# Reading mutations in a minibinder for a Glutamicibacter enzyme

The target is a maleylpyruvate isomerase family mycothiol-dependent enzyme from Glutamicibacter.

Target sequence: MSETDFYAAGRYLQNQMARLGPENLGQQSGCEHWDEQQLVNHVAQVATAIGDTAGGQRFSVSEHAETIASTPAEASASVQRALELLASGPLRAMSSIEFTAHAWDIGIGLDPDHRIPGELAESILVLARKMLTDDSRGSHFAPRQQAHHGASASEQLIAFLGRLPKTTAANP

Starting binder: MHFWDLLAAMLIIAFAGEDADLTDEERIEKRYKFTMKLNLDKSTVRAVKRSAKRIYKESGGNPNAKLMIEALKKAEKELEKE

The structures and the effect of every mutation come from computational prediction, not measurement.

## Asn64Glu

What happens when the binder's Asn64, in helix 4, becomes acidic? Predicted binding is unchanged, and the starting design remains the reference, the best design so far. Asparagine only grazes target Asp135, and glutamate finds no steady partner. The pose shifts, bringing binder Leu6 against target Glu98.

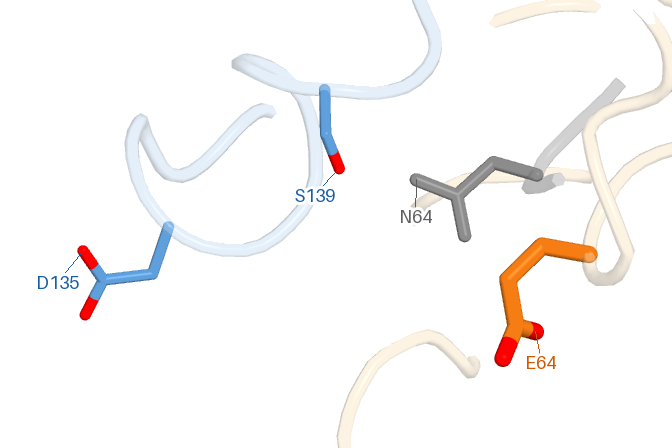
Asn64Glu with target Asp135 and Ser139, showing the old side chain in gray, the new in orange and target residues in blue. Each close-up shows one of several predicted models, with close polar atoms joined by dashes; the text counts only contacts that most of the models share.

## Leu40Gln and Asp41Asn

How does the loop after helix 2 respond to two new amides? Predicted affinity decreases. In the reference, Leu40 rests on target Phe59, while Asp41 hydrogen-bonds to target Ser60 and the Phe59 backbone. The variant cannot be placed reliably, and either mutation could be responsible.

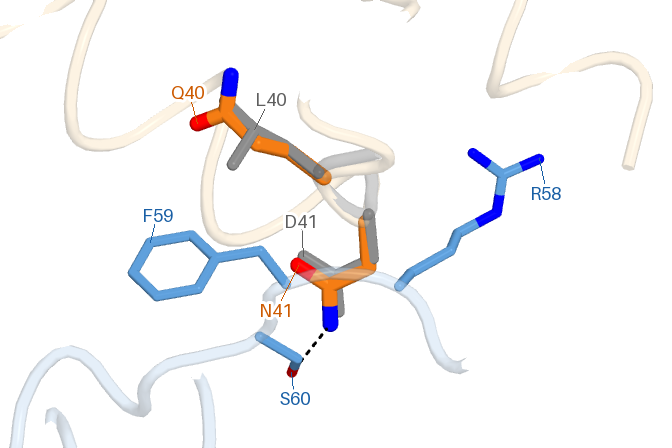
Leu40Gln and Asp41Asn with target Arg58, Phe59 and Ser60.

## Met10Gly

Does removing the Met10 side chain from helix 1 matter? The mutation is predicted to be tolerated. Methionine lies against target Met94 and Ile97, whereas glycine hardly reaches Met94. Binder Leu6 picks up target Glu98, which may offset the loss.

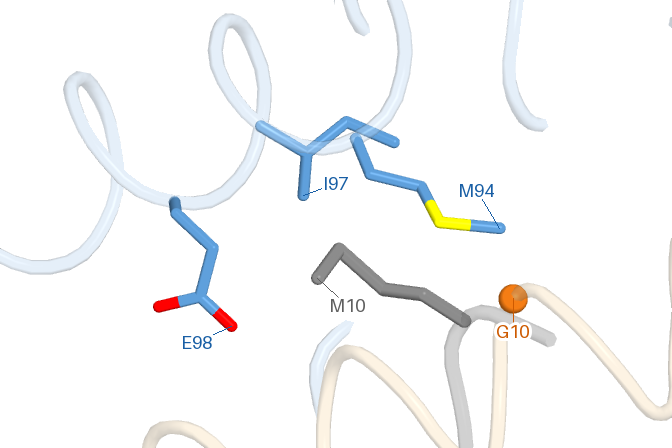
Met10Gly with target Met94, Ile97 and Glu98.

## Glu82Asp

What if the binder's terminal glutamate is shortened? Predicted affinity holds level. Aspartate keeps the negative charge and, despite a shifted pose, the salt bridge to target Arg58.

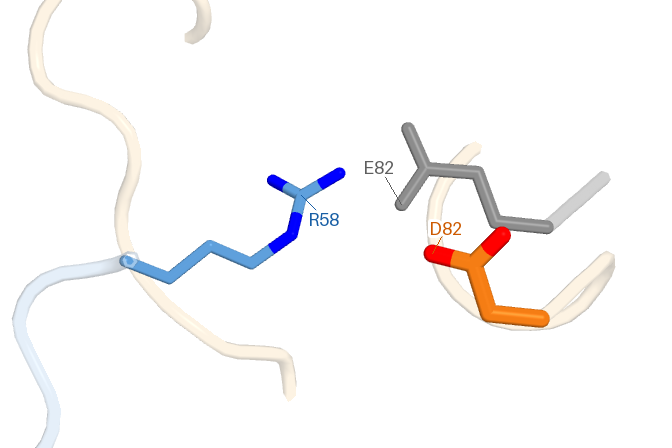
Glu82Asp with target Arg58.

## Asp41Gly

How does glycine fare at loop position 41? Predicted binding is about the same. The pose moves and contacts with target Arg58 and Ser60 disappear, but the backbone hydrogen bond to target Phe59 survives. The main chain seems to matter more here than the side chain.

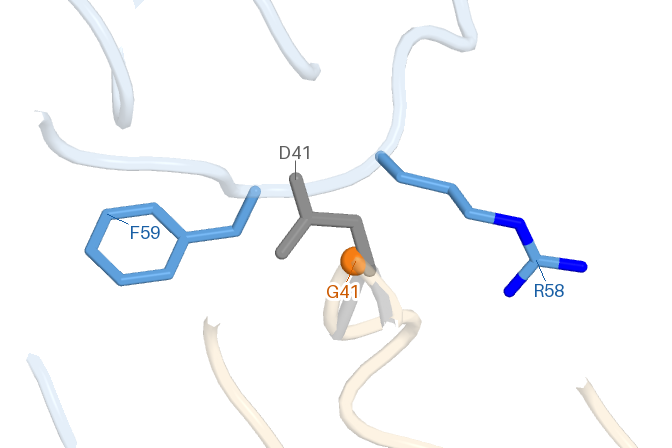
Asp41Gly with target Arg58 and Phe59, the old binder laid onto the new pose.

## Leu40Lys

And lysine next door, at position 40? Predicted binding is weaker, with no dependable pose. Leucine offers target Phe59 a nonpolar surface while its backbone hydrogen-bonds to target Arg58. A polar replacement probably suits this spot poorly, which would also fit the earlier step containing glutamine.

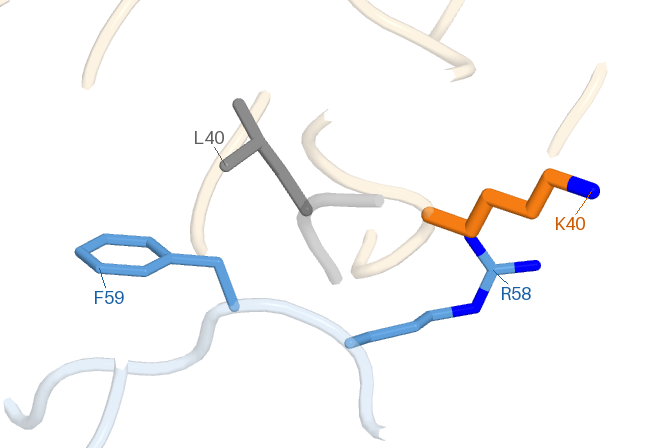
Leu40Lys with target Arg58 and Phe59, the variant laid onto the earlier design's pose.

## Ile13Gly

What follows from trimming Ile13, in helix 1, to glycine? Predicted affinity increases, and this variant becomes the reference. Isoleucine touches target Met131, Phe141 and Phe160; glycine merely brushes target Ser136.

The binder also settles differently. Its Met1 reaches target Phe141, its Ile12 meets Ser136, and its Phe3 trades target His42 for Met94. The bulky isoleucine may have obstructed this arrangement, so a residue with hydrophobic contacts is not necessarily helping.

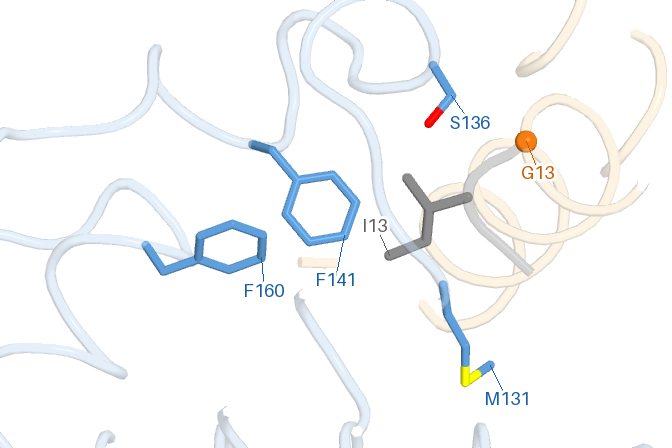
Ile13Gly with target Met131, Ser136, Phe141 and Phe160.

## Leu6Val

With Gly13 in place, what does valine do at position 6 of the same helix? Predicted binding is reduced. Leucine spans target Met94, Ile97 and Leu132, but valine only skims Ile97, and binder Met1 loses target Phe141. This nonpolar patch appears to need leucine's reach.

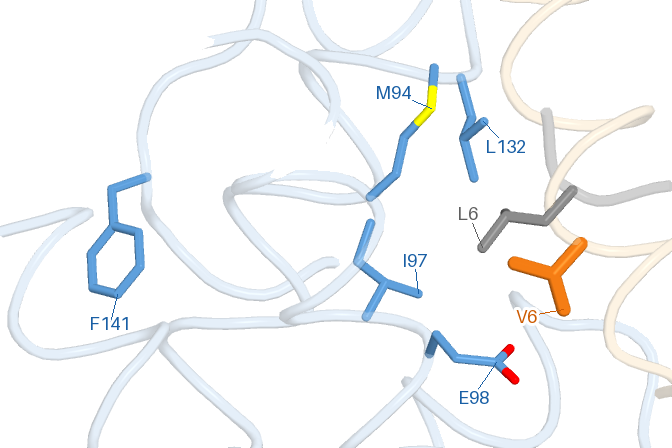
Leu6Val with target Met94, Ile97, Leu132 and Phe141.

## Glu58Asp

Does length matter for the acid at position 58, in helix 3? Shortening it is predicted to be tolerated. Glutamate hydrogen-bonds to the side chain and backbone of target Ser139, while aspartate makes no lasting contact. Those bonds apparently add little, perhaps because water can replace them.

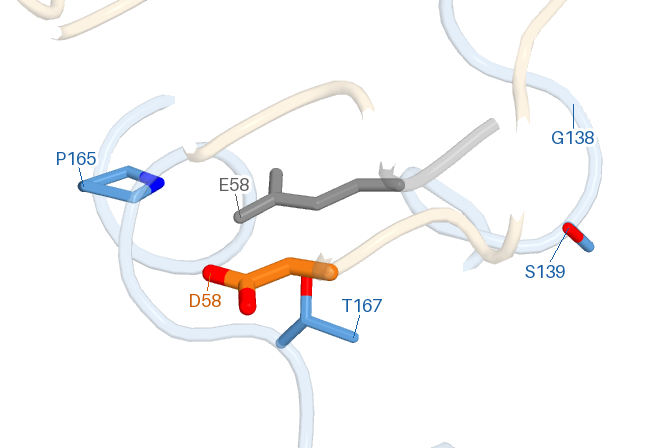
Glu58Asp with target Gly138 and Ser139.

## Phe3Trp

What about a larger ring at position 3, in helix 1? Predicted binding is unchanged, so phenylalanine stays. Tryptophan keeps target Val46 and Phe59 but exchanges Met94 and Glu98 for His42 and Val61. Meanwhile binder Trp4 loses Val61 and binder Met10 gains target Ala93, so gains and losses may cancel.

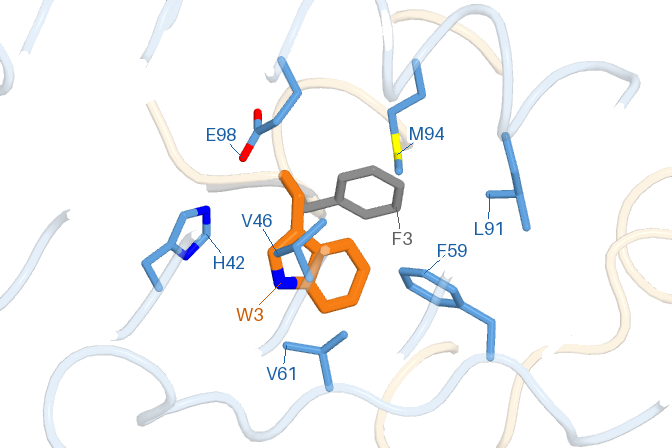
Phe3Trp with target His42, Val46, Phe59, Val61, Met94 and Glu98.

## Thr44Val

Suppose Thr44, in helix 3, swaps its hydroxyl for a methyl: what then? Predicted binding is improved, and Val44 joins Gly13 in the reference. Threonine hydrogen-bonds to the backbone of target Phe59, whereas valine nestles against Phe59 and Ser60. Binder Phe3 also regains target His42. Since threonine and valine are similar in shape, the result suggests that nonpolar contact is worth more here than the hydrogen bond.

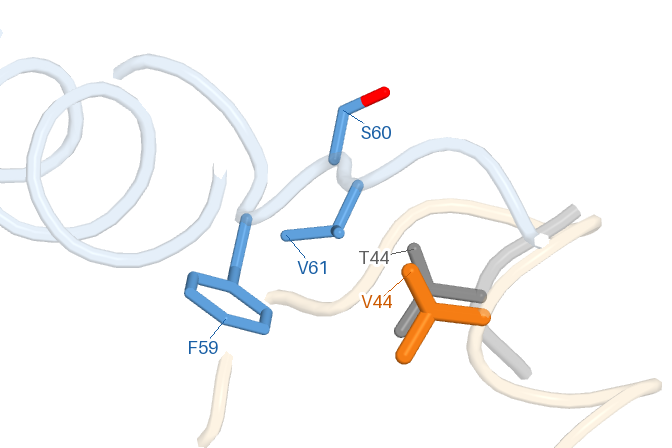
Thr44Val with target Phe59, Ser60 and Val61.

## Gly13Thr and Glu82Gln

How do threonine at position 13 and glutamine at the chain's end fare together? Predicted affinity decreases. Thr13 contacts target Met131 and hydrogen-bonds to target Ser136, both of which glycine scarcely meets. Gln82 turns the salt bridge with target Arg58 into a hydrogen bond. Renewed bulk at 13 or lost charge at 82 could each explain the result, and this step cannot separate them.

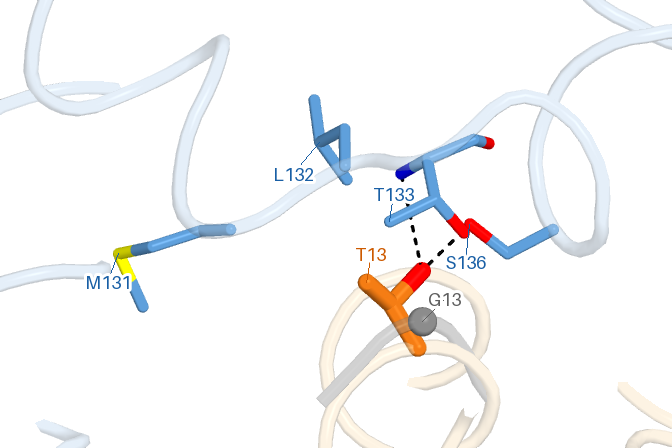
Gly13Thr with target Met131, Leu132, Thr133 and Ser136.

## Asn62Leu

What does leucine bring to position 62, in the loop after helix 3? Predicted binding stays much as it was. Asparagine's hydrogen bonds to target Asp135 vanish, as does the bond from the backbone of binder Ala9 to target Ser136, and leucine finds no stable partner. These polar contacts seem dispensable.

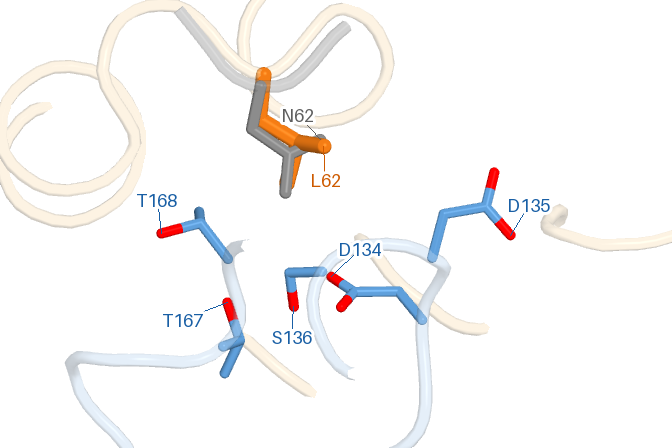
Asn62Leu with target Asp134, Asp135 and Ser136.

## Asp41Pro

Back at loop position 41, how does proline compare with aspartate? It is predicted to be severely damaging, leaving no trustworthy pose. Aspartate touches target Arg58 and Ser60 and pairs its backbone with that of target Phe59. Glycine preserves that pairing, but proline lacks an amide hydrogen and restricts the chain, so it probably disrupts it.

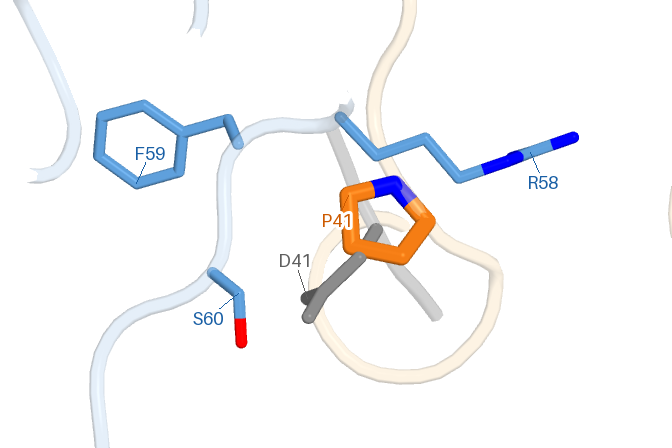
Asp41Pro with target Arg58, Phe59 and Ser60.

## Trp4Leu and Ser51Arg

What comes of a smaller residue at position 4, in helix 1, with arginine at 51, in helix 3? The pair is predicted to be advantageous, and both enter the reference. Tryptophan contacts target Val61 and Glu63, while leucine keeps only Val61. Arg51 forms a salt bridge with Glu63, where serine has no steady target contact.

Elsewhere, binder Leu7 gains target Met94 and binder Phe3 loses target His42. The smaller leucine may leave room for the charge pair, but neither mutation can be credited alone.

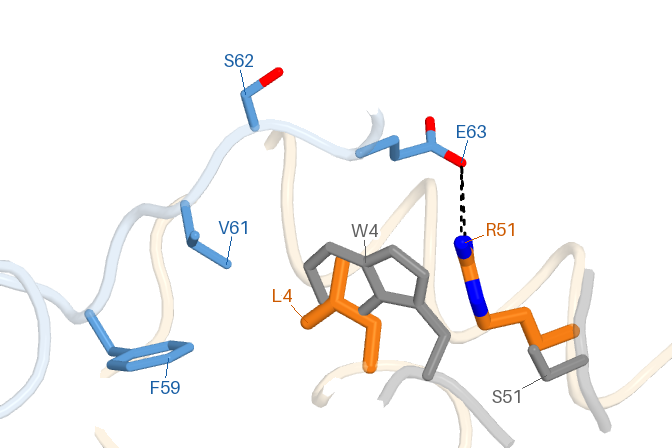
Trp4Leu and Ser51Arg with target Phe59, Val61, Ser62 and Glu63.

## Met1Thr and Leu38Asp

What happens with threonine at the first position and aspartate at 38, in helix 2? Predicted binding is far weaker, and the variant's placement is uncertain. In the reference, the Met1 backbone hydrogen-bonds to target His102, and Leu38 leans on target Pro90. A charge beside that nonpolar ring is plausibly costly, although Met1Thr may contribute too.

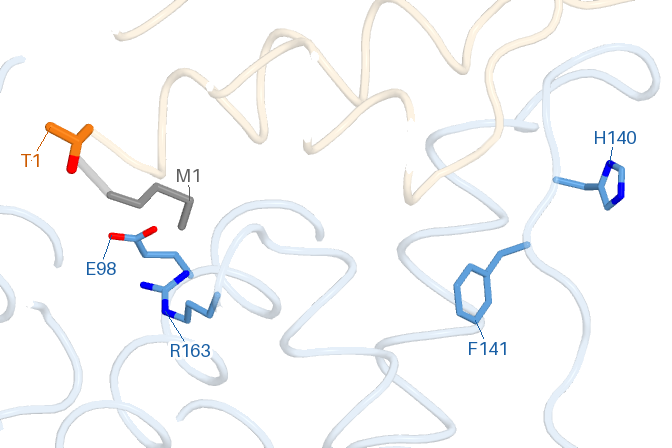
Met1Thr with target Glu98, His140, Phe141 and Arg163.

## What this target wants from a binder

The best design carries Trp4Leu, Ile13Gly, Thr44Val and Ser51Arg, and its predicted binding is far stronger than that of the start, with a confidently modelled interface.

Its sequence: MHFLDLLAAMLIGAFAGEDADLTDEERIEKRYKFTMKLNLDKSVVRAVKRRAKRIYKESGGNPNAKLMIEALKKAEKELEKE

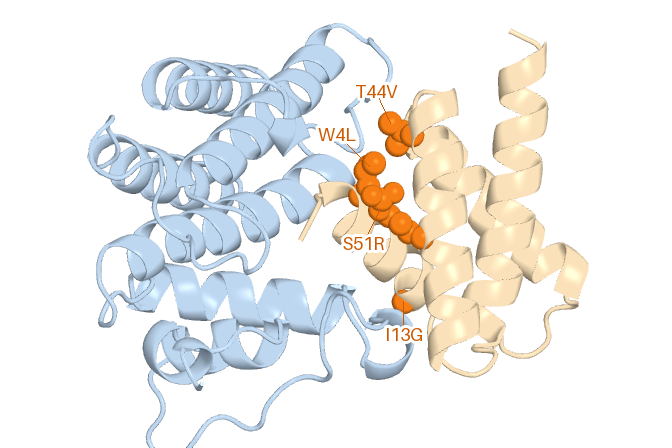
The whole final complex, with the target pale blue, the binder pale orange and side chains that differ from the start as orange spheres.

The predictions favor a nonpolar face on helix 1. Binder Phe3, Leu6 and Leu7 gather around target Met94, with either tested aromatic ring accepted at 3 and leucine preferred to valine at 6. At 13, glycine does better than isoleucine.

Around target Phe59, they favor leucine at binder position 40, valine at 44 and a backbone free to hydrogen-bond at 41. Complementary charges accompany this region: an acid at 82 faces target Arg58, and Arg51, tested only alongside Leu4, faces target Glu63. Binder positions 10, 58, 62 and 64 each tolerate the replacement tried.

The predictions disfavor lysine at 40 and especially proline at 41. On the less certain evidence of paired mutations, they also caution against glutamine at 40, aspartate at 38, and threonine at 13 combined with a neutral residue at 82.